# Tuning a nanobody against an autophagy-related protein

Our target was an autophagy-related protein: MAKSSFKMEHPLERRQAEAARIREKYPDRIPVIVERAEKSDVPEIDKKKYLVPADLTVGQFVYVVRKRIKLSPEKAIFIFVKNMLPPTAAIMSGVYEEYKDEDGFLYMSYSGENTFGMMI

Our starting binder was this nanobody: QVQLQESGGGLVQTGGSLRLSCKASGRTFSKTDFAWSRQAPGKQREFVASIDYSGGRTYYSGSVKGRFTVSRDNAKETVYLQMNDLKPEDSAVYYCAAYVWGPYGGYLILTIYWGRGTQVTVSS

In silico complex, binder last:
């Protein structure tokens, strides 16, 4: 259970208002919430709220997350949006438009295992 | 603001080597993270390698791992990309990037400052 998730800590109306304000002030940024997938053995991320350039690729963002969690170079990491693994060449603005939450944030989870889609 | 100037690109044969340099100015170099990205015609820009300021940790895309080495010289305020065993698919404009983090209301805002790029062409 994701007891520390951003969604569980903040009412929908407040999340919607915050996302709208951010999008208005930073229209070329994507508001992203990054959280560790449950029961993953990779380190917990120290900051979960990000504003990233709209033209950043998913692959570039993966390396941002690797750096934040100080993951050893030999270990794999997978970043999921709504239980799907987006292509590394995909652009964050495109991922945002397709998968943004009703509150206006893009939620991404990371795991050391590519088993998220197999949990169905 | 950060200003970045790449150099060292050129024409090289398959199997050859090049060393790219990126001179940075306008911010404390020793507290700045850097990356190399590349873009071939008609393709999306792709991540190549990065080096953080703390501990000098490096990261590589799978396509260049083992062939490319990123490094930094804080005294010269310069980032390097040593490219070995070059292949035609490595042909691209190579960009140096500075990753600058700023706080905003509990968020980390990523701003990327890009250089103008340097062309690398690998002939078959």
């Amino acid at each position: 259970m994701a007891k520390s998730s951003f969604k569980m800590e903040h009412p929908l109306e407040r999340r919607q208002a915050e996302a709208a304000r951010i999008r208005e002030k930073y229209p070329d940024r994507i508001p992203v919430i990054v959280e560790r997938a449950e029961k993953s053995d990779v380190p917990e991320i120290d900051k979960k709220k990000y504003l990233v350039p709209a033209d950043l690729t998913v692959g570039q963002f993966v390396y941002v997350v690797r750096k934040r969690i100080k993951l050893s170079p030999e270990k794999a990491i997978f970043i999921f949006v709504k239980n799907m693994l987006p292509p590394t060449a995909a652009i964050m603005s495109g991922v945002y438009e397709e998968y943004k939450d009703e509150d206006g944030f893009l939620y991404m989870s990371y795991s050391g295992e590519n088993t998220f889609g197999m949990m169905i | 603001q950060v200003q970045l100037q790449e150099s060292g690109g050129g024409l090289v044969q398959t199997g050859g080597s090049l060393r790219l340099s990126c001179k940075a100015s306008g911010r404390t170099f020793s507290k700045t993270d850097f990356a190399w990205s590349r873009q071939a015609p008609g393709k999306q820009r792709e991540f190549v390698a990065s080096i953080d300021y703390s501990g000098g940790r490096t990261y590589y895309s799978g396509s260049v791992k083992g062939r490319f080495t990123v490094s930094r010289d804080n005294a010269k305020e310069t980032v390097y990309l040593q490219m070995n065993d070059l292949k035609p698919e490595d042909s691209a404009v190579y960009y140096c990037a500075a990753y600058v983090w700023g706080p905003y209301g509990g968020y980390l805002i990523l701003t990327i400052y890009w250089g103008r790029g340097t062309q690398v062409t690998v002939s078959s």

The site spanned a target strand, K49 to P53, and helices on either side, carrying E18 and I22 on one and Y63 and K67 on the other. The binder's CDR3 ran along the strand, while CDR1 and CDR2 faced K67. Numbering is sequential along each chain, not by an antibody scheme. Every structure and binding effect here was computed rather than measured.

## 1. R57->I/Y104->R

We began with binder R57, in CDR2, which hydrogen-bonded to the backbone of target K70 and L71, and Y104, in CDR3, which rested on target K25 and Y26. The double substitution was predicted to spare affinity, and the starting design remained the running best. I57 made no lasting contact and R104 only grazed target Y26, so the original contacts were probably dispensable.

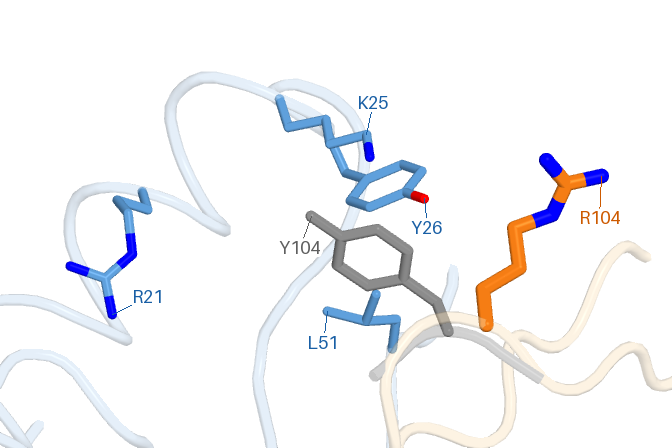
Y104->R near target K25 and Y26, with the old side chain gray, the new one orange and target residues blue. Throughout, dashed lines are the polar contacts of just the one model drawn; the discussion ignores those that don't recur across predictions.

## 2. T58->V/Y107->H/L108->N

Binder T58 only brushed target P73. In CDR3, Y107 nestled among target I22, K49, Y50, L51 and F105 and hydrogen-bonded to E18. L108 lay against target K47 and Y50, its backbone paired with K49 and L51. Modelling suggested far poorer binding. No reliable pose emerged, perhaps because polar replacements suited this largely hydrophobic patch badly.

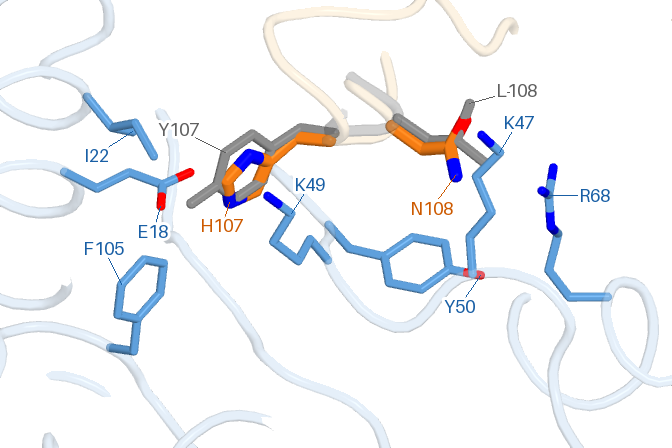
Y107->H/L108->N with target I22, K49, Y50 and F105.

## 3. R57->Q/Y99->F/L110->Y

Alongside R57, this mutant changed binder Y99, which touched target V64, and L110, which leaned on target P53 and made backbone hydrogen bonds to R29 and L51. It was predicted to bind far less tightly than the running best. The model could not place it confidently. A tyrosine at 110 may have crowded the strand, though no substitution was tested alone.

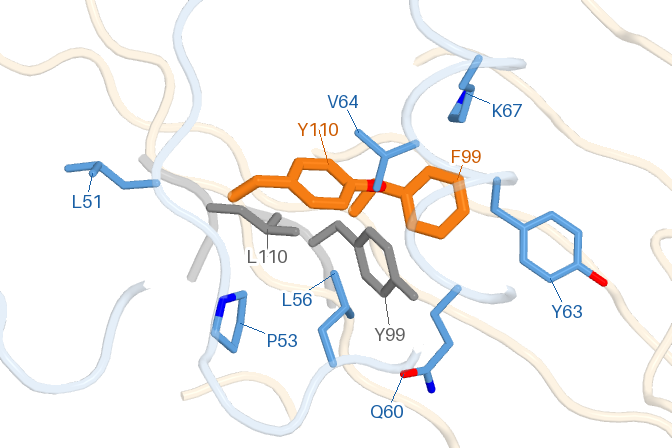
L110->Y/Y99->F with target L51, P53 and V64.

## 4. W101->V/Y104->M/Y107->R

Next came the CDR3 aromatics: W101, which lay against target Y50 and V64, together with Y104 and the pocket-filling Y107. The computed outcome was a large loss of binding. There was no dependable complex to inspect. Plausibly, the loop lost too much aromatic surface, and arginine brought a charge into a greasy pocket.

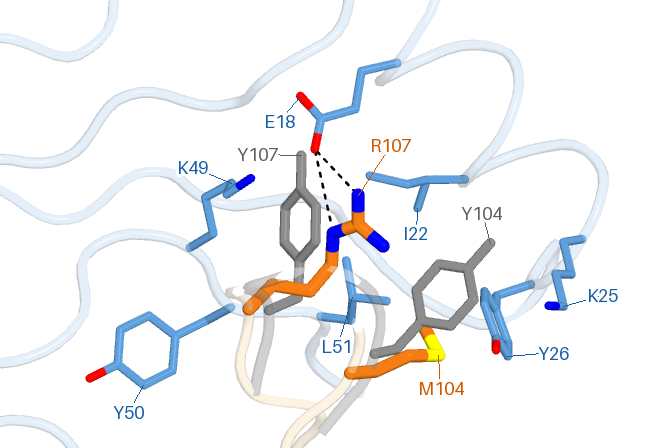
Y107->R/Y104->M with target E18, I22, K25 and Y26.

## 5. Y107->L/L108->E/I112->R

Here we returned to binder Y107 in its pocket and L108 beside target Y50, and added I112, which touched target P53. These substitutions were predicted to compromise affinity. The pose was again uncertain. Leucine may have underfilled the pocket, or the new charges may have fitted poorly where hydrocarbon had been.

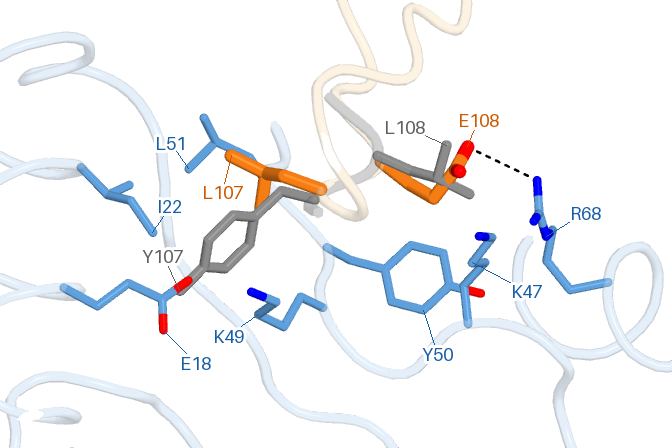
Y107->L/L108->E with target I22, K47, Y50 and R68.

## 6. Y59->R/L108->Y

Binder Y59, in CDR2, lay across target Y63, R66 and K67, while L108 met target K47 and Y50. The calculation pointed to poorer binding. With no trustworthy pose, we could only infer that R59 was repelled by its basic neighbours, or that tyrosine was too bulky at 108.

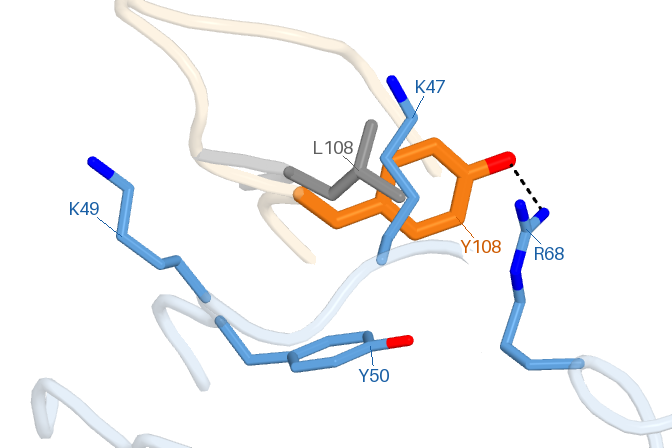
L108->Y with target K47, Y50 and R68.

## 7. W101->Y/L108->Y

Now the same substitution at 108 was paired with one at binder W101, which also touched target Y50, as well as V64. This mutant was expected to bind less tightly than the running best. It too lacked a convincing pose. The shared tyrosine at 108 became a suspect, although it never appeared alone.

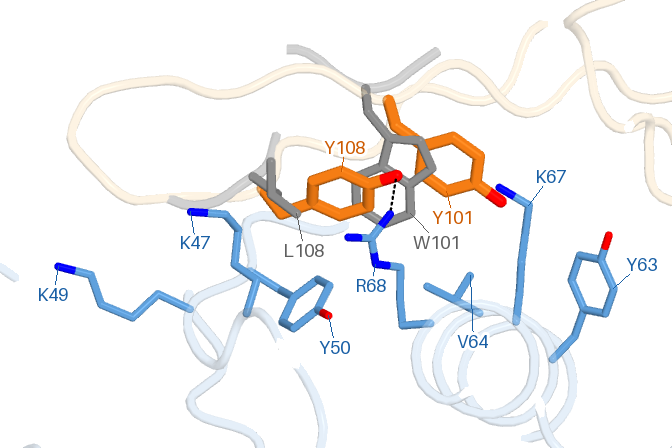
L108->Y/W101->Y with target Y50, V64 and R68.

## 8. Y107->F/I109->P

This mutant removed the hydroxyl that linked binder Y107 to target E18, and replaced I109, which sat against target Y26, R29 and L51. The predicted result was a large loss of binding. No clear pose was found. Proline restricts the backbone, so it could well have distorted the stretch that paired with the target strand.

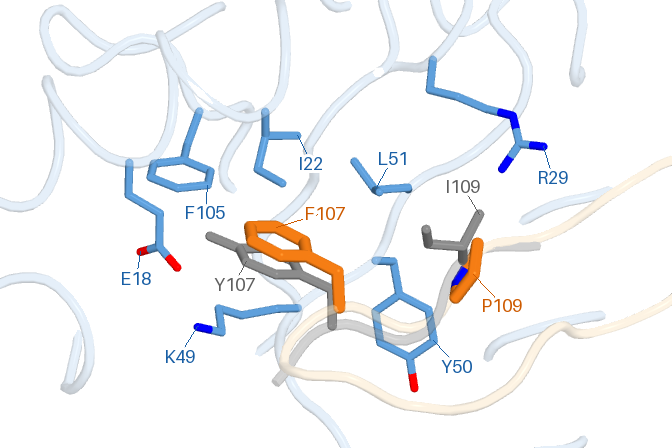
Y107->F/I109->P with target E18, R29, L51 and F105.

## 9. D52->E/T111->I

Binder D52, in CDR2, touched target K67, and T111, in CDR3, hydrogen-bonded to target R29. Changing both was predicted to compromise affinity severely. The complex could not be modelled with confidence. Isoleucine has no hydroxyl to offer R29, and the longer glutamate may have fitted poorly, but we could not separate the two.

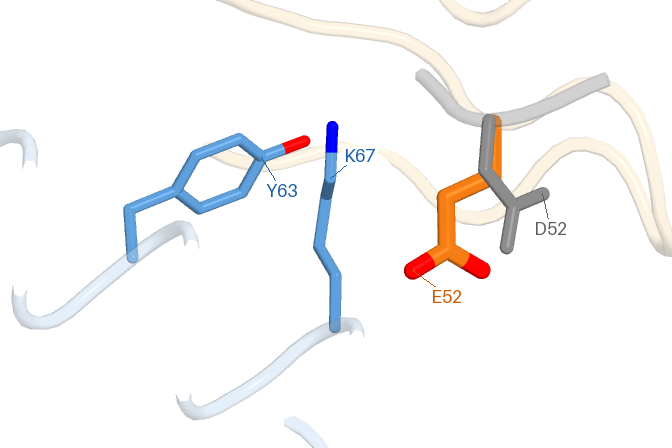
D52->E with target Y63 and K67.

## 10. W101->F/Y107->F

Here phenylalanine replaced both binder W101, against target Y50 and V64, and Y107, with its hydrogen bond to target E18. Modelling suggested better binding, and this mutant became the running best.

F101 kept those neighbours, F107 filled the same pocket without the hydrogen bond, and binder Y104 gained contact with target I22. The pocket apparently needed the ring more than the hydroxyl, which strengthened the case against proline in mutant 8. Either substitution could have supplied the gain.

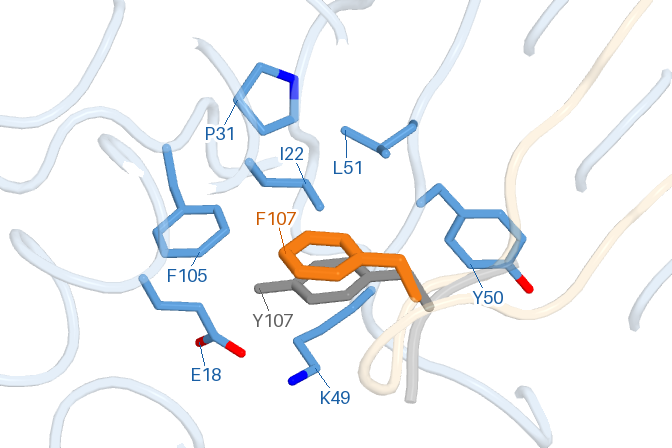
Y107->F with target E18, I22, L51 and F105.

## 11. D33->N/F34->Y/L108->V

In CDR1, binder D33 formed a salt bridge with target K67, which F34 only skimmed. L108 still lay against target K47 and Y50. This mutant was predicted to bind more tightly than the running best, and took its place.

N33 touched K67 without the salt bridge, and Y34 grazed target Y63. V108 kept the backbone pairing and also met target R68. Binder F101 traded target Y50 for K67, and L110 reached target L56. Valine favors extended backbones and may have steadied the pairing, though the credit belonged to the set.

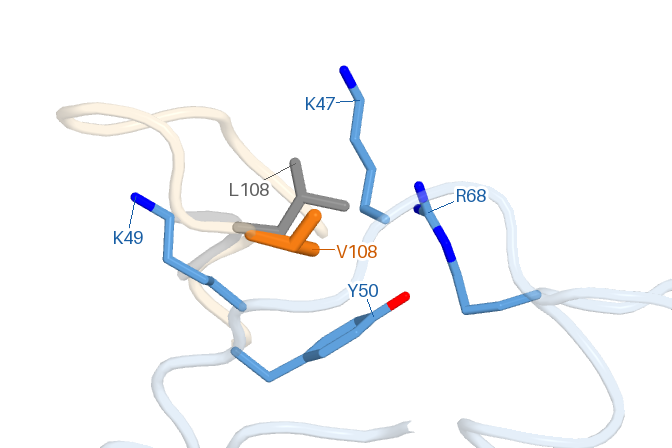
L108->V with target K47, Y50 and R68.

## 12. S54->D/I109->L/I112->V

Binder S54, in CDR2, had no steady partner. I109 now touched target Y26 and L51, and I112 touched target P53. The computed outcome was a gain in binding, and these substitutions were carried forward into a new running best.

D54 formed a salt bridge with target K67, and L109 recovered contact with target R29. V112 only brushed target P53 and L56, and binder L110 lost L56. The added charge pair and the fit of leucine were both plausible contributors.

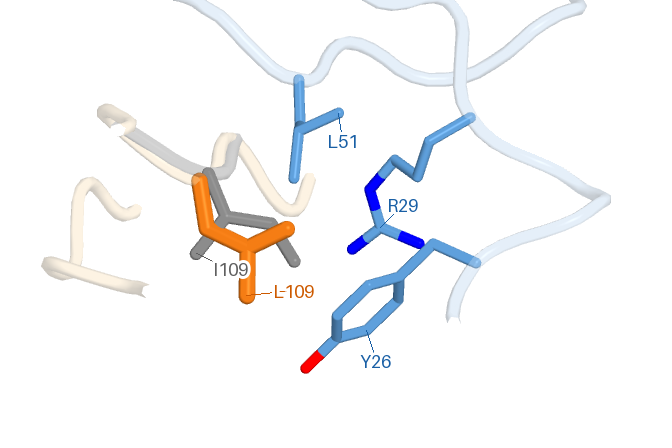
I109->L with target Y26, R29 and L51.

## 13. N33->D/D52->S/V108->D

By now binder D52 hydrogen-bonded to target Y63 and formed a salt bridge with K67, which N33 also touched. V108 met target K47, Y50 and R68. These substitutions were predicted to compromise affinity heavily.

D33 formed a salt bridge with target K67, and D108 one with R68. But S52 held nothing, binder D54 lost its bridge, and F101 left R68. The new charge pairs apparently did not repay those losses.

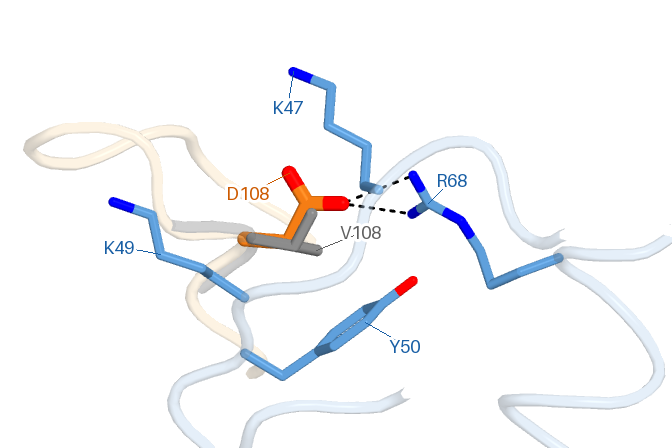
V108->D with target K47, Y50 and R68.

## 14. N33->D/D52->S/P103->D

This mutant repeated the substitutions facing target K67, kept V108, and changed binder P103, a CDR3 residue with no regular target contact. The calculation suggested poorer binding.

D33 took over the bonds to target Y63 and K67, while S52 and D103 found no partner. Binder D54 again lost its bridge, and F101 and V108 lost target R68, despite new contacts from binder Y99 and L110. An acid at 33 seemed a poor stand-in for those at 52 and 54.

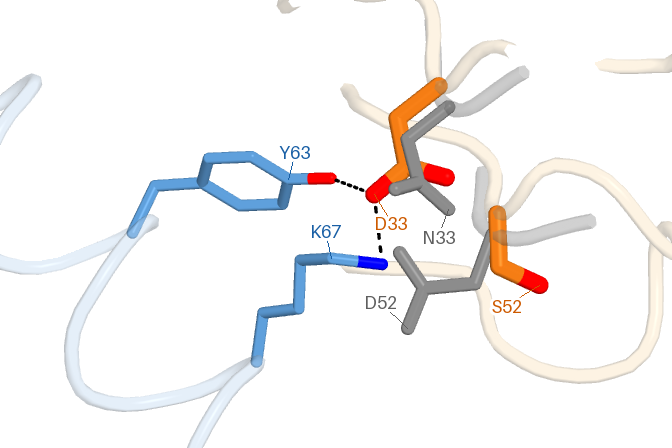
N33->D/D52->S with target Y63 and K67.

## 15. T28->P/R57->I/V108->D

Binder T28, in CDR1, lay clear of the target, R57 rested on target K70, and V108 sat among target K47, Y50 and R68. The mutant was expected to bind less tightly than the running best.

P28 and I57 made no lasting contacts. D108 paired with target R68 but left K47, while binder D52 lost its bond to target Y63 and F101 lost K67. Since R57->I had been tolerated in mutant 1, the aspartate was a likelier cause, perhaps because partly burying a charge is costly.

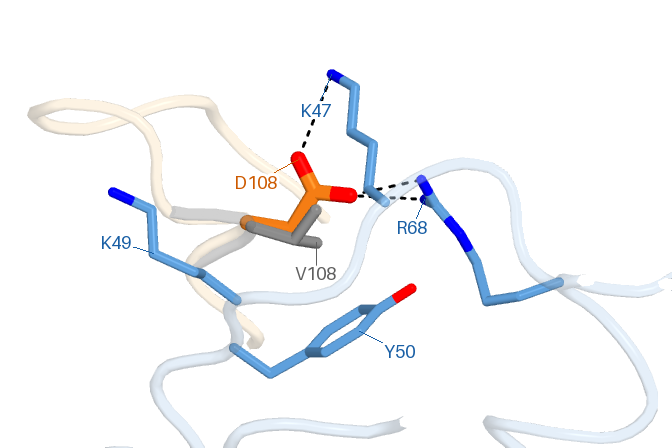
V108->D with target K47, K49, Y50 and R68.

## 16. Y34->W/D52->E/V108->A

Binder Y34 grazed target Y63, D52 bonded to both Y63 and K67, and V108 reached target R68. The predicted outcome was a large loss of binding.

W34 still only grazed Y63. E52 touched K67 but made neither bond, and A108 kept the backbone pairing but fell short of R68. Binder R45 also lost a hydrogen bond to target D55, although R57 and Y59 gained bonds to the target backbone. Side-chain length probably mattered at 52, 108 or both.

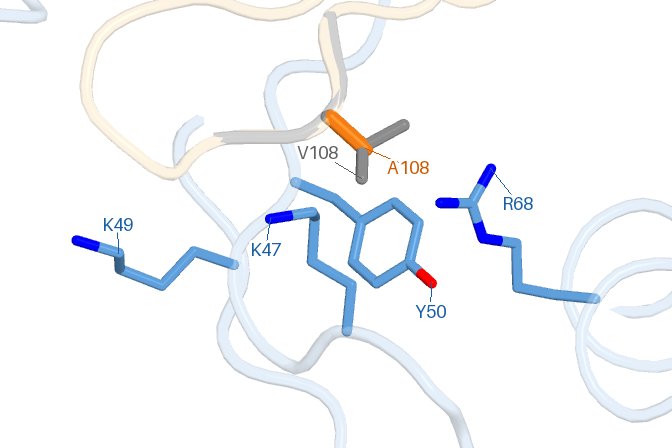
V108->A with target K47, Y50 and R68.

## 17. N33->G/Y99->N/F101->P

Binder N33 touched target K67, Y99 covered target Y63 and V64, and F101 lay against target V64, K67 and R68. Replacing them was predicted to compromise affinity severely. No credible pose remained. Removing both rings probably left the helix uncovered, and proline may have reshaped CDR3.

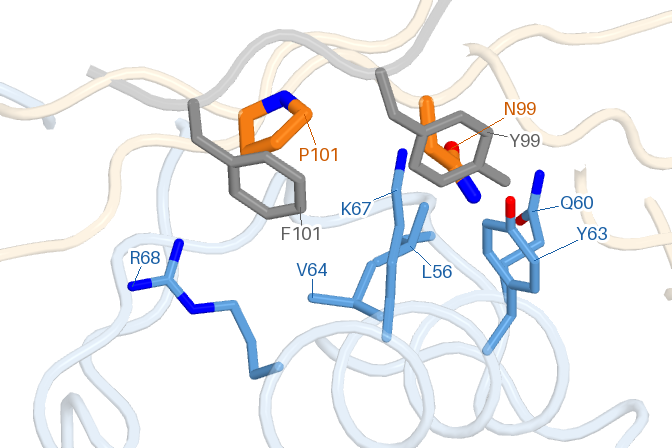
Y99->N/F101->P with target Y63, V64, K67 and R68.

## What the target wanted

The overall best was mutant 12, which combined D33->N/F34->Y/S54->D/W101->F/Y107->F/L108->V/I109->L/I112->V. Its interface was modelled confidently, and it was predicted to bind far better than the start.

Its sequence was: QVQLQESGGGLVQTGGSLRLSCKASGRTFSKTNYAWSRQAPGKQREFVASIDYDGGRTYYSGSVKGRFTVSRDNAKETVYLQMNDLKPEDSAVYYCAAYVFGPYGGFVLLTVYWGRGTQVTVSS

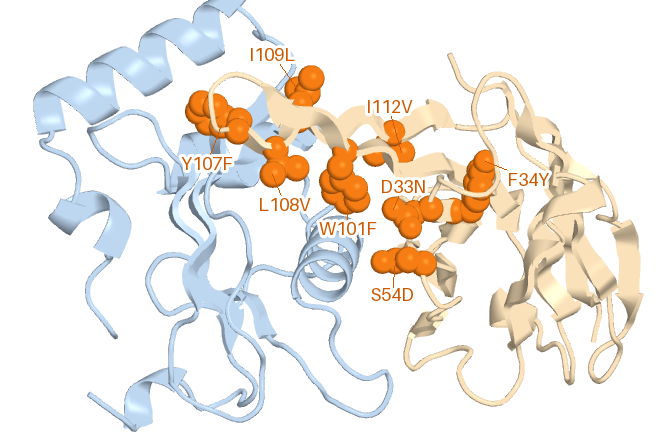
The final complex, with the target pale blue, the binder pale orange and side chains that differ from the start as orange spheres.

The predictions favored a CDR3 whose backbone at 108 and 110 paired with target K49 and L51. Along it, they favored phenylalanine at 107 for the pocket lined by target I22, L51 and F105, valine at 108, leucines at 109 and 110, and threonine at 111 for target R29. Against the helix bearing target Y63 and K67, they favored aromatic rings at binder 99 and 101 and aspartates at 52 and 54. Binder 57 and 104 appeared more forgiving.

The changes to avoid, judged only from combined substitutions, were proline at 101 or 109, anything but a six-membered aromatic ring at 107, a polar, bulky or very small residue at 108, and loss of the aspartate at 52. Even on this basic surface, a new salt bridge did not guarantee better predicted binding.